# Designing an antibody against an archaeal helix-turn-helix protein

A surface that mixes charged and greasy side chains poses a chemical problem: a binder must cover the nonpolar patches without stripping water from charges it cannot pair. The target here, an HTH domain-containing protein from an Altiarchaeales archaeon, offered such a surface to an antibody Fv.

Target: MKSELSPIDNAIVKTIKDARRPISTYKLAKETKLSWSTVNSHCYKLKSFGILDMMSKRTPFGQKKMLWSVVKRR

Starting design: VH: QVQLQQSGAELVKPGASVKLSCTPSGFTFTFQFIQWVKQRPEQGLEWIGRIIPVSGATKYDPKFQGKATITADTSSNTAYLQLSSLTSEDTAVYYCASESGNIWLLGIFAYWGQGTTVTVSS VL: DIEMTQSPSSLGVSVGEKVTMSCKSSQNLESLFFNKIELAWYQQKPGQSPKLLIYWASTRASGVPDRFTGTGSGTDFTLTISSVKAEDLAVYYCQQDLGLPVTFGAGTKLELK

Modelled complex:
């Protein structure tokens, strides 16, 4: 679990933690003031490190949106 | 080793503005947040807000909206707290604080600056 | 806002005595996503900045003597010093890190009798 992470990675994880629920890439980008593409690539990096989980949720209009949450520490 | 060096004491008049600085040293990594905390004489700690230095994104306690402005200059590795329209209520020690680089310890204020005393007097 | 209530406001003790102080939060501080208790304790000696003492309610920060013990869960937390030393005279603050704004208790001042 000791991995070398950039300031961007830390900002994303703390923002998800402060949201207290799974949060979309769009909302993460808005809250961090980082581009959607930067947030997206770092979220997938963090998922590959086992730090974030990704899930989908359907909107009332039936659209899928991707949500990010922190994996529970063991 | 890791230190947050803060600017010197300020004696200012009511209605003025002041800008305080906080410069980390001993960091090989930019920490994701720089926090600002107010402590009035003989009183407790109040969180003012924080900044994500890499992007400039901020969050504030609503009590400090309009009073405090937090900025950062990544080229100088320095964060700033500006206080406007000063009153006697703003007389306090102002601390900056930072987290460790451990992603699991985000939100824990592991490093604190020495504090900057601001005195607002007529 | 999550309110943090500390008691007592001050506490007089003799060197070598056991001391216990309380911190209560207005909301459960257990994080569903992190499986951790988002509570920290800080020590502030006279004329100094705060120093991290305990995080996750019960984990000592690096270099903190084992006479300091944090316990508690949910909304009720306790800091215990098993045998007070003169260097432990300080104000102790609890802090929640579960939600914004970050909030601190009003502090418990530890004094010699």
């Amino acid at each position: 679990m000791k991995s070398e992470l950039s300031p961007i990675d830390n900002a994303i994880v703390k923002t998800i933690k402060d949201a207290r629920r799974p949060i979309s890439t769009y909302k993460l980008a808005k809250e961090t003031k980082l581009s959607w593409s930067t947030v997206n690539s770092h979220c997938y990096k963090l998922k590959s490190f086992g730090i974030l989980d990704m899930m989908s949720k359907r909107t009332p209009f039936g659209q899928k949106k991707m949500l990010w949450s922190v994996v529970k520490r063991r | 080793q890791v230190q947050l060096q803060q600017s010197g004491a300020e004696l200012v008049k009511p209605g003025a503005s002041v800008k305080l600085s906080c410069t980390p040293s001993g960091f090989t990594f930019t920490f994701q947040f720089i926090q600002w905390v107010k402590q009035r004489p003989e009183q407790g700690l109040e969180w003012i807000g924080r900044i994500i230095p890499v992007s400039g994104a901020t969050k504030y306690d609503p009590k400090f909206q309009g009073k405090a402005t937090i900025t950062a200059d990544t080229s100088s590795n320095t964060a700033y707290l500006q206080l406007s329209s000063l009153t006697s209520e703003d007389t306090a020690v102002y601390y900056c604080a930072s987290e460790s680089g451990n992603i699991w310890l985000l939100g824990i204020f592991a490093y604190w600056g020495q504090g900057t005393t601001v005195t607002v007097s007529s | 806002d999550i309110e943090m209530t500390q008691s007592p406001s001050s506490l007089g003790v003799s060197v070598g005595e056991k001391v216990t102080m309380s911190c209560k939060s207005s909301q459960n501080l257990e994080s569903l996503f992190f499986n951790k208790i988002e509570l920290a304790w800080y020590q502030q000696k006279p004329g100094q900045s705060p120093k991290l003492l305990i995080y996750w309610a019960s984990t000592r920060a690096s270099g903190v003597p084992d006479r300091f013990t944090g316990t508690g869960s949910g909304t009720d937390f306790t800091l215990t010093i098993s045998s007070v030393k003169a260097e432990d005279l300080a104000v102790y603050y609890c802090q929640q890190d579960l939600g914004l704004p970050v909030t601190f208790g009003a502090g418990t001042k530890l004094e010699l009798k």

All structures and outcomes below came from computational prediction and assessment of the interface, not from measurement. Antibody residues are labelled HC (heavy chain) or LC (light chain) and numbered sequentially along each chain; residues without a chain label belong to the target. Each round mutated the best design so far, the incumbent, and was compared with it.

## CDR-H1 and CDR-H2

Round 1 introduced HC F33S/R50K, and predicted affinity fell sharply. HC Phe33 had packed against Ala11 and Lys14, while HC Arg50 formed a salt bridge with Asp18. The mutant could not be placed reliably on the target. Serine offers little packing surface and lysine lacks arginine's broad hydrogen-bonding head, so either change could have been responsible.

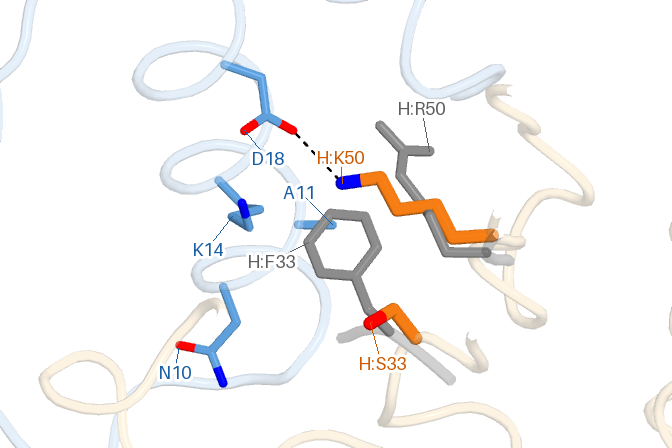
HC F33S/R50K near target Ala11, Lys14 and Asp18, with old side chains gray, new ones orange and target residues blue. Each close-up shows one of several predicted models, with close polar atoms joined by dashes; the text follows the consensus of the predictions, so the two can differ.

With HC S55L/G56D in round 2, the modelled interface deteriorated. HC Ser55 had hydrogen-bonded to the backbone of Thr32; leucine, lacking a hydroxyl, could only pack against Thr32 and Ala11. HC Asp56 made a backbone hydrogen bond to Lys33, but neighbouring HC Ala57 lost its packing.

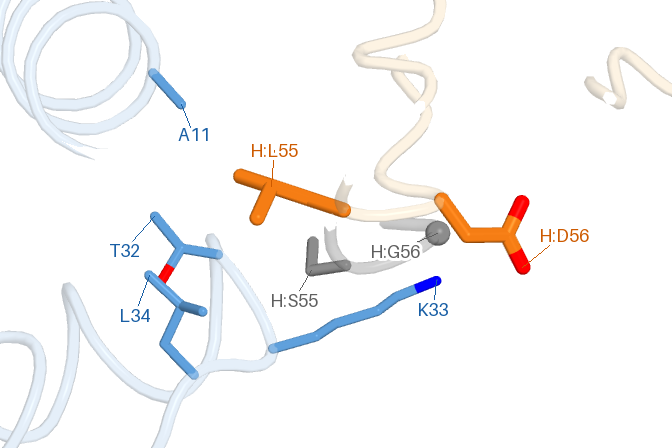
HC S55L/G56D beside target Ala11, Thr32, Lys33 and Leu34.

## CDR-L1 and its neighbours

Round 3 tried HC G56S/LC F33I and left predicted affinity about level. HC Ser56, like glycine, only grazed Lys33. LC Phe33 had lain against Arg20, Arg21 and Ser69, and isoleucine settled against Arg20 and Val70, apparently a fair exchange in this setting.

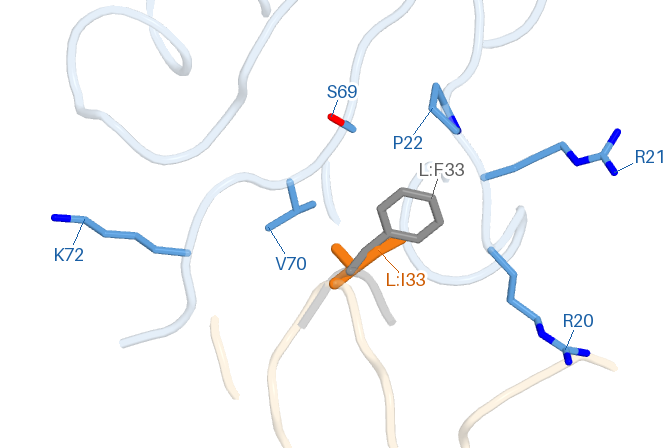
LC F33I near target Arg20, Arg21, Ser69 and Val70.

LC F34Y/G99P, in round 4, made little difference to the modelled interaction. Tyrosine preserved the ring's packing on Lys17 and Val70 and added a hydrogen bond to Lys17, but LC Asp97 lost its salt bridge to that lysine. Gain and loss may have cancelled. LC Pro99 stayed marginal to Arg20, and the starting design remained the incumbent.

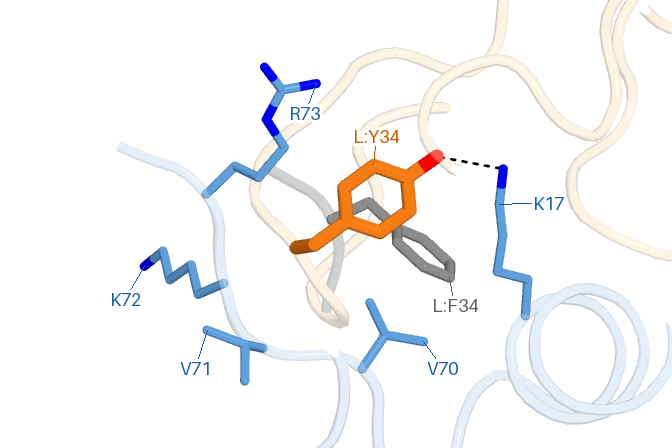
LC F34Y beside target Lys17 and Val70.

Round 5 brought LC L32N/F34M, and the modelled interface improved. LC Met34 left the ring's former partners, Lys17 and Val70, to pack on Val71 and Arg73 and form a backbone-to-backbone hydrogen bond with Val71. LC Asn32 merely brushed the target, while HC Gly101 gained a backbone hydrogen bond to Asn10. LC Phe33 now rested on Val13, Lys17 and Val70. A better-seated loop was a plausible explanation, and both mutations entered the incumbent.

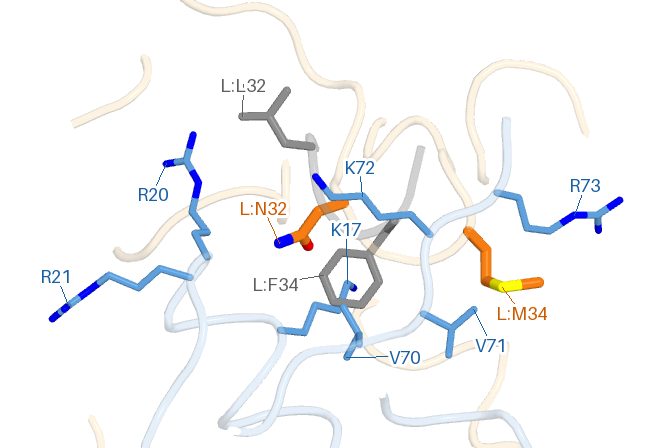
LC L32N/F34M near target Val70, Val71, Lys72 and Arg73.

## The target's first helix and its flanks

After HC I103D/LC F33L in round 6, predicted affinity dropped steeply. No trustworthy pose emerged. HC Ile103, in CDR-H3, had packed among Leu5, Asp9, Asn10, Val13 and Ile51. A carboxylate would probably be costly in this largely nonpolar spot beside another acid, although the loss of the LC Phe33 ring may have contributed.

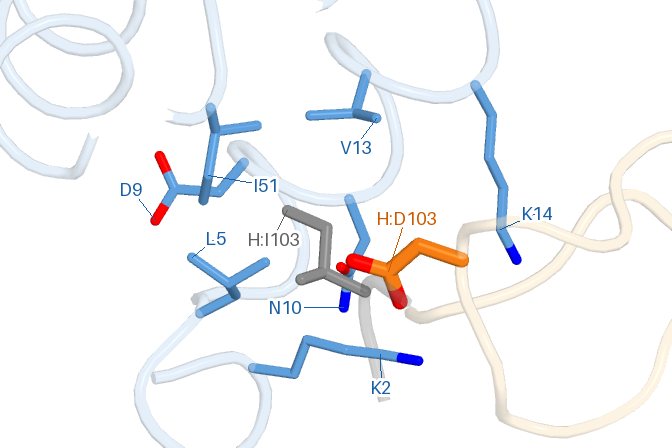
HC I103D among target Leu5, Asp9, Asn10, Val13 and Ile51.

Round 7 paired HC A57K/LC F33T, and the modelled interaction became far weaker. Again the complex could not be modelled with confidence. HC Ala57 had sat against Thr32 and Lys33, where a long cation might face crowding and repulsion. Threonine, meanwhile, could hardly cover Val13, Lys17 and Val70 as LC Phe33 had.

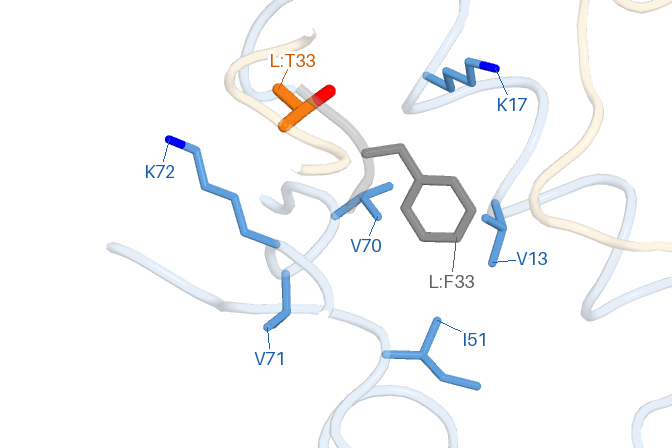
LC F33T near target Val13, Lys17 and Val70.

HC S55W/LC D97W made the modelled interface much worse in round 8. HC Trp55 reached Ala11, Ile12 and Thr32 and made a backbone hydrogen bond to Lys33, but gave up serine's bond to Thr32. LC Trp97 only skimmed Lys17, where aspartate had bridged to both Lys14 and Lys17. The pose shifted, suggesting that added bulk was a poor substitute for these polar pairings.

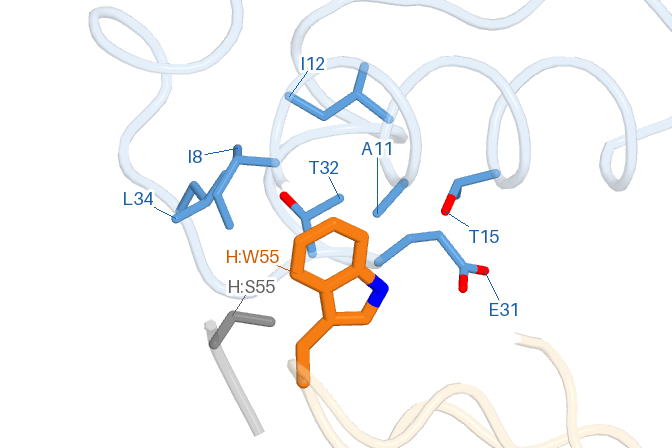
HC S55W near target Ala11, Ile12 and Thr32.

Predicted affinity fell in round 9, with HC G101R/L106Q. HC Arg101 kept glycine's backbone bond to Asn10 without adding anything. HC Gln106 hydrogen-bonded to the Asn10 backbone and retained contact with Lys14 and Lys17, but lacked leucine's packing on Val13. Reduced nonpolar cover or the extra positive charge could have explained the decline.

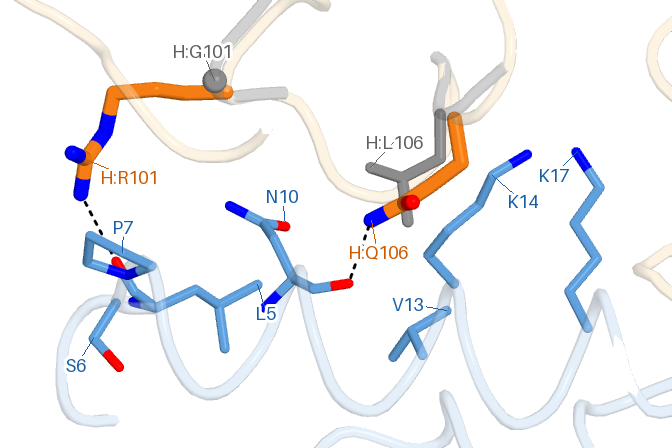
HC G101R/L106Q along target Asn10, Val13, Lys14 and Lys17.

## The rim of the site

Round 10 tested LC N32L/D97E, and the modelled interaction weakened greatly. The restored leucine made only glancing contacts, as asparagine had, but LC Met34 lost its backbone bond to Val71. The longer LC Glu97 bridged to Lys14 and no longer to Lys17. Keeping the charge had not kept the geometry, though the blame could not be divided.

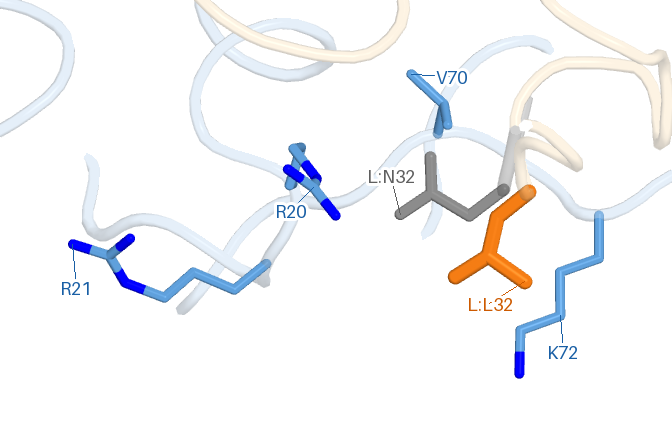
LC N32L near target Arg20, Arg21, Val70 and Lys72.

In round 11, HC F31K/LC F33L lowered predicted affinity. HC Lys31 packed on Pro7 and made a backbone bond to Asn10, where phenylalanine had held no stable contact. LC Leu33, however, abandoned Val13, Lys17 and Val70 for Ile16 and Arg20, a move that may have outweighed the gains.

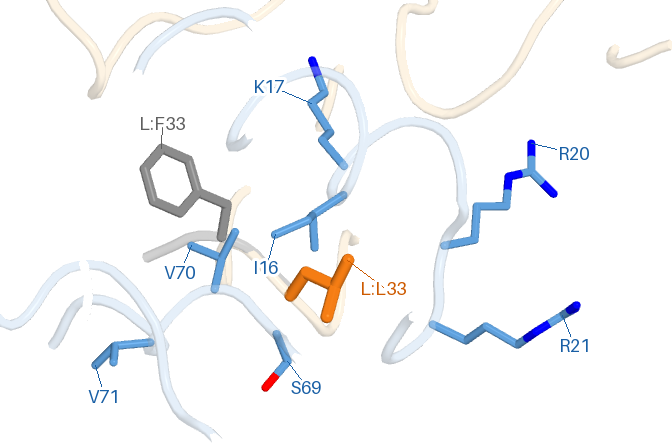
LC F33L near target Ile16, Lys17, Arg20 and Val70.

The modelled interface deteriorated badly with HC S55R/N102R in round 12. HC Arg55 packed on Lys33 but lost the bond to Thr32, as leucine and tryptophan had. HC Arg102, like asparagine, found no lasting partner. Unpaired cations probably suited this lysine-rich target poorly.

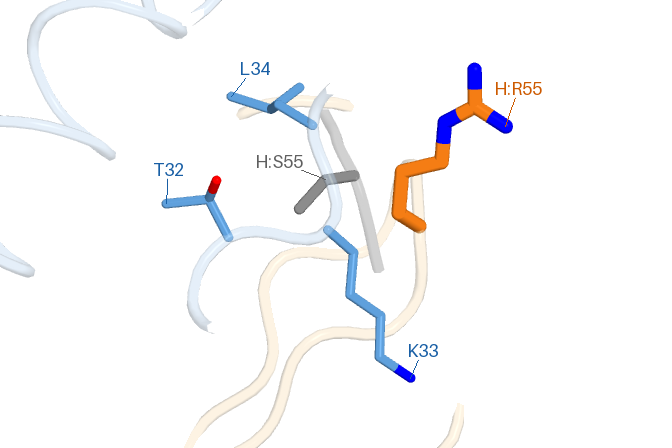
HC S55R beside target Thr32, Lys33 and Leu34.

Round 13 combined HC G56L/LC F33L, giving a weaker modelled interaction. HC Leu56 remained at the fringe of Lys33, while LC Leu33 again left the phenylalanine's patch, packing only on Arg20. This repetition suggested that the ring mattered in the rearranged loop, although isoleucine had been tolerated before round 5.

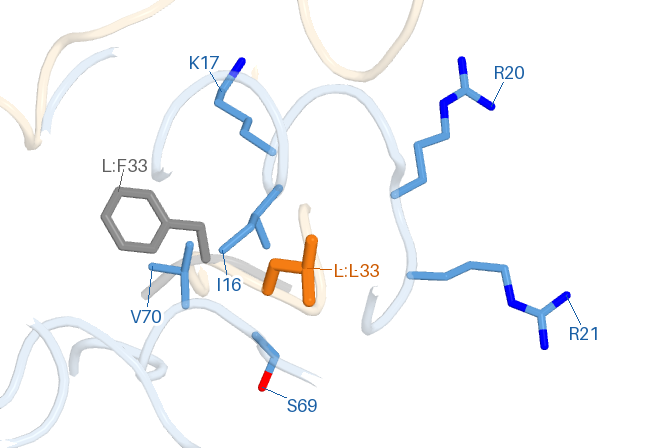
LC F33L near target Lys17, Arg20 and Val70, with the old binder laid onto the new pose.

## Around Ile51 and the target's tail

With HC F31S/LC N35S in round 14, predicted affinity rose substantially. LC Asn35 had simply packed against Arg73, whereas serine hydrogen-bonded to its backbone. HC Ser31 made no persistent contact, but HC Glu99 gained a salt bridge with Lys14 and HC Val54 packed on Pro7, while some packing elsewhere was lost. The smaller side chains may have allowed a better fit. Both were carried forward, with neither tested alone.

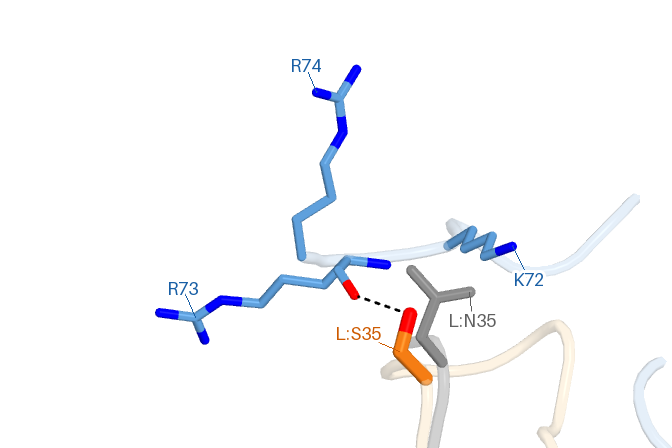
LC N35S beside target Lys72, Arg73 and Arg74.

Round 15, HC W104F/LC K36R, left the modelled interface about as good as before, and the incumbent stayed. HC Phe104 lost tryptophan's packing on Ile51, and neither lysine nor arginine at LC 36 engaged the target consistently. LC Asn32 also lost a backbone bond to Lys72. The contacts did not explain why these losses cost so little.

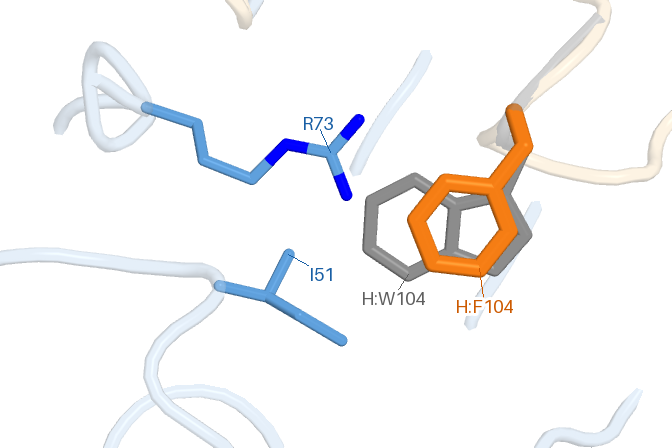
HC W104F near target Ile51 and Arg73.

HC W104F/LC S31G followed in round 16, and predicted affinity fell. HC Phe104 again missed Ile51. LC Gly31 made a backbone bond to Lys72, which serine had only grazed, but the HC Glu99 bridge to Lys14 disappeared. Given round 15, the glycine was the likelier cause, perhaps by loosening CDR-L1.

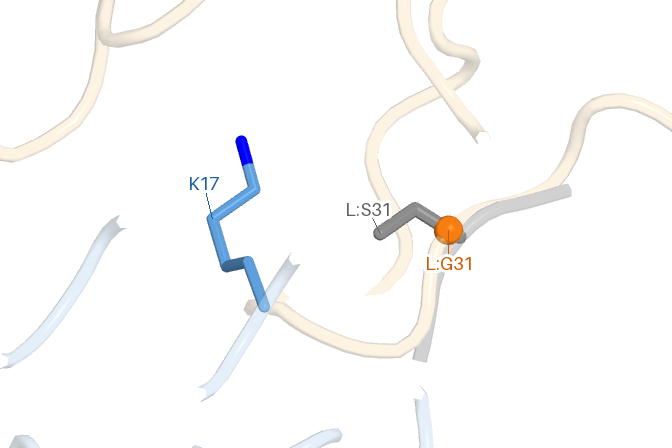
LC S31G near target Lys17.

## What the target wants

The best design came from round 14. It carried HC F31S and LC L32N/F34M/N35S, and its confidently modelled interface was far better than the starting one.

Final design: VH: QVQLQQSGAELVKPGASVKLSCTPSGFTFTSQFIQWVKQRPEQGLEWIGRIIPVSGATKYDPKFQGKATITADTSSNTAYLQLSSLTSEDTAVYYCASESGNIWLLGIFAYWGQGTTVTVSS VL: DIEMTQSPSSLGVSVGEKVTMSCKSSQNLESNFMSKIELAWYQQKPGQSPKLLIYWASTRASGVPDRFTGTGSGTDFTLTISSVKAEDLAVYYCQQDLGLPVTFGAGTKLELK

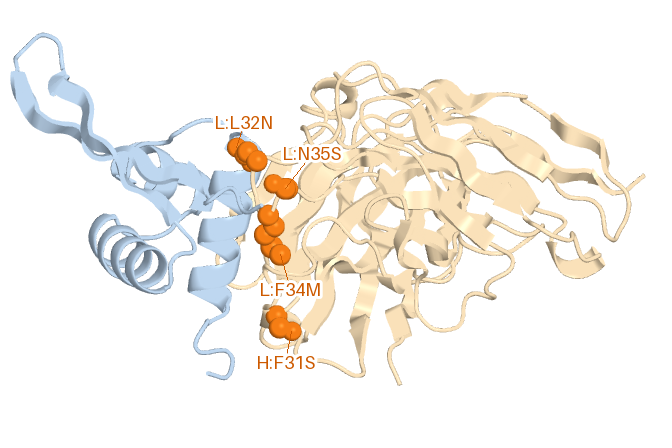
The final complex, with the target pale blue, the binder pale orange and side chains that differ from the start shown as orange spheres.

The predictions favored nonpolar cover along the target's first helix: HC Ile103 on Leu5, Val13 and Ile51, HC Phe33 and HC Leu106 against Lys14, and LC Phe33 across Val13, Lys17, Ile51 and Val70. Around this core they favored complementary charges, with HC Glu99 and LC Asp97 meeting Lys14, LC Glu38 meeting Lys17, HC Arg50 meeting Asp18, and HC Lys59 meeting Glu31.

At the edges, the favored designs used small polar residues to bond to the target's backbone: HC Ser55 at Thr32, LC Asn32 at Lys72, and LC Ser35 at Arg73. Because mutations came in pairs, these preferences remained inferences. The predictions argued against bulk at HC 55, charge at HC 103, extra unpaired cations, replacing LC Asp97, and giving up the LC Phe33 ring once CDR-L1 had rearranged.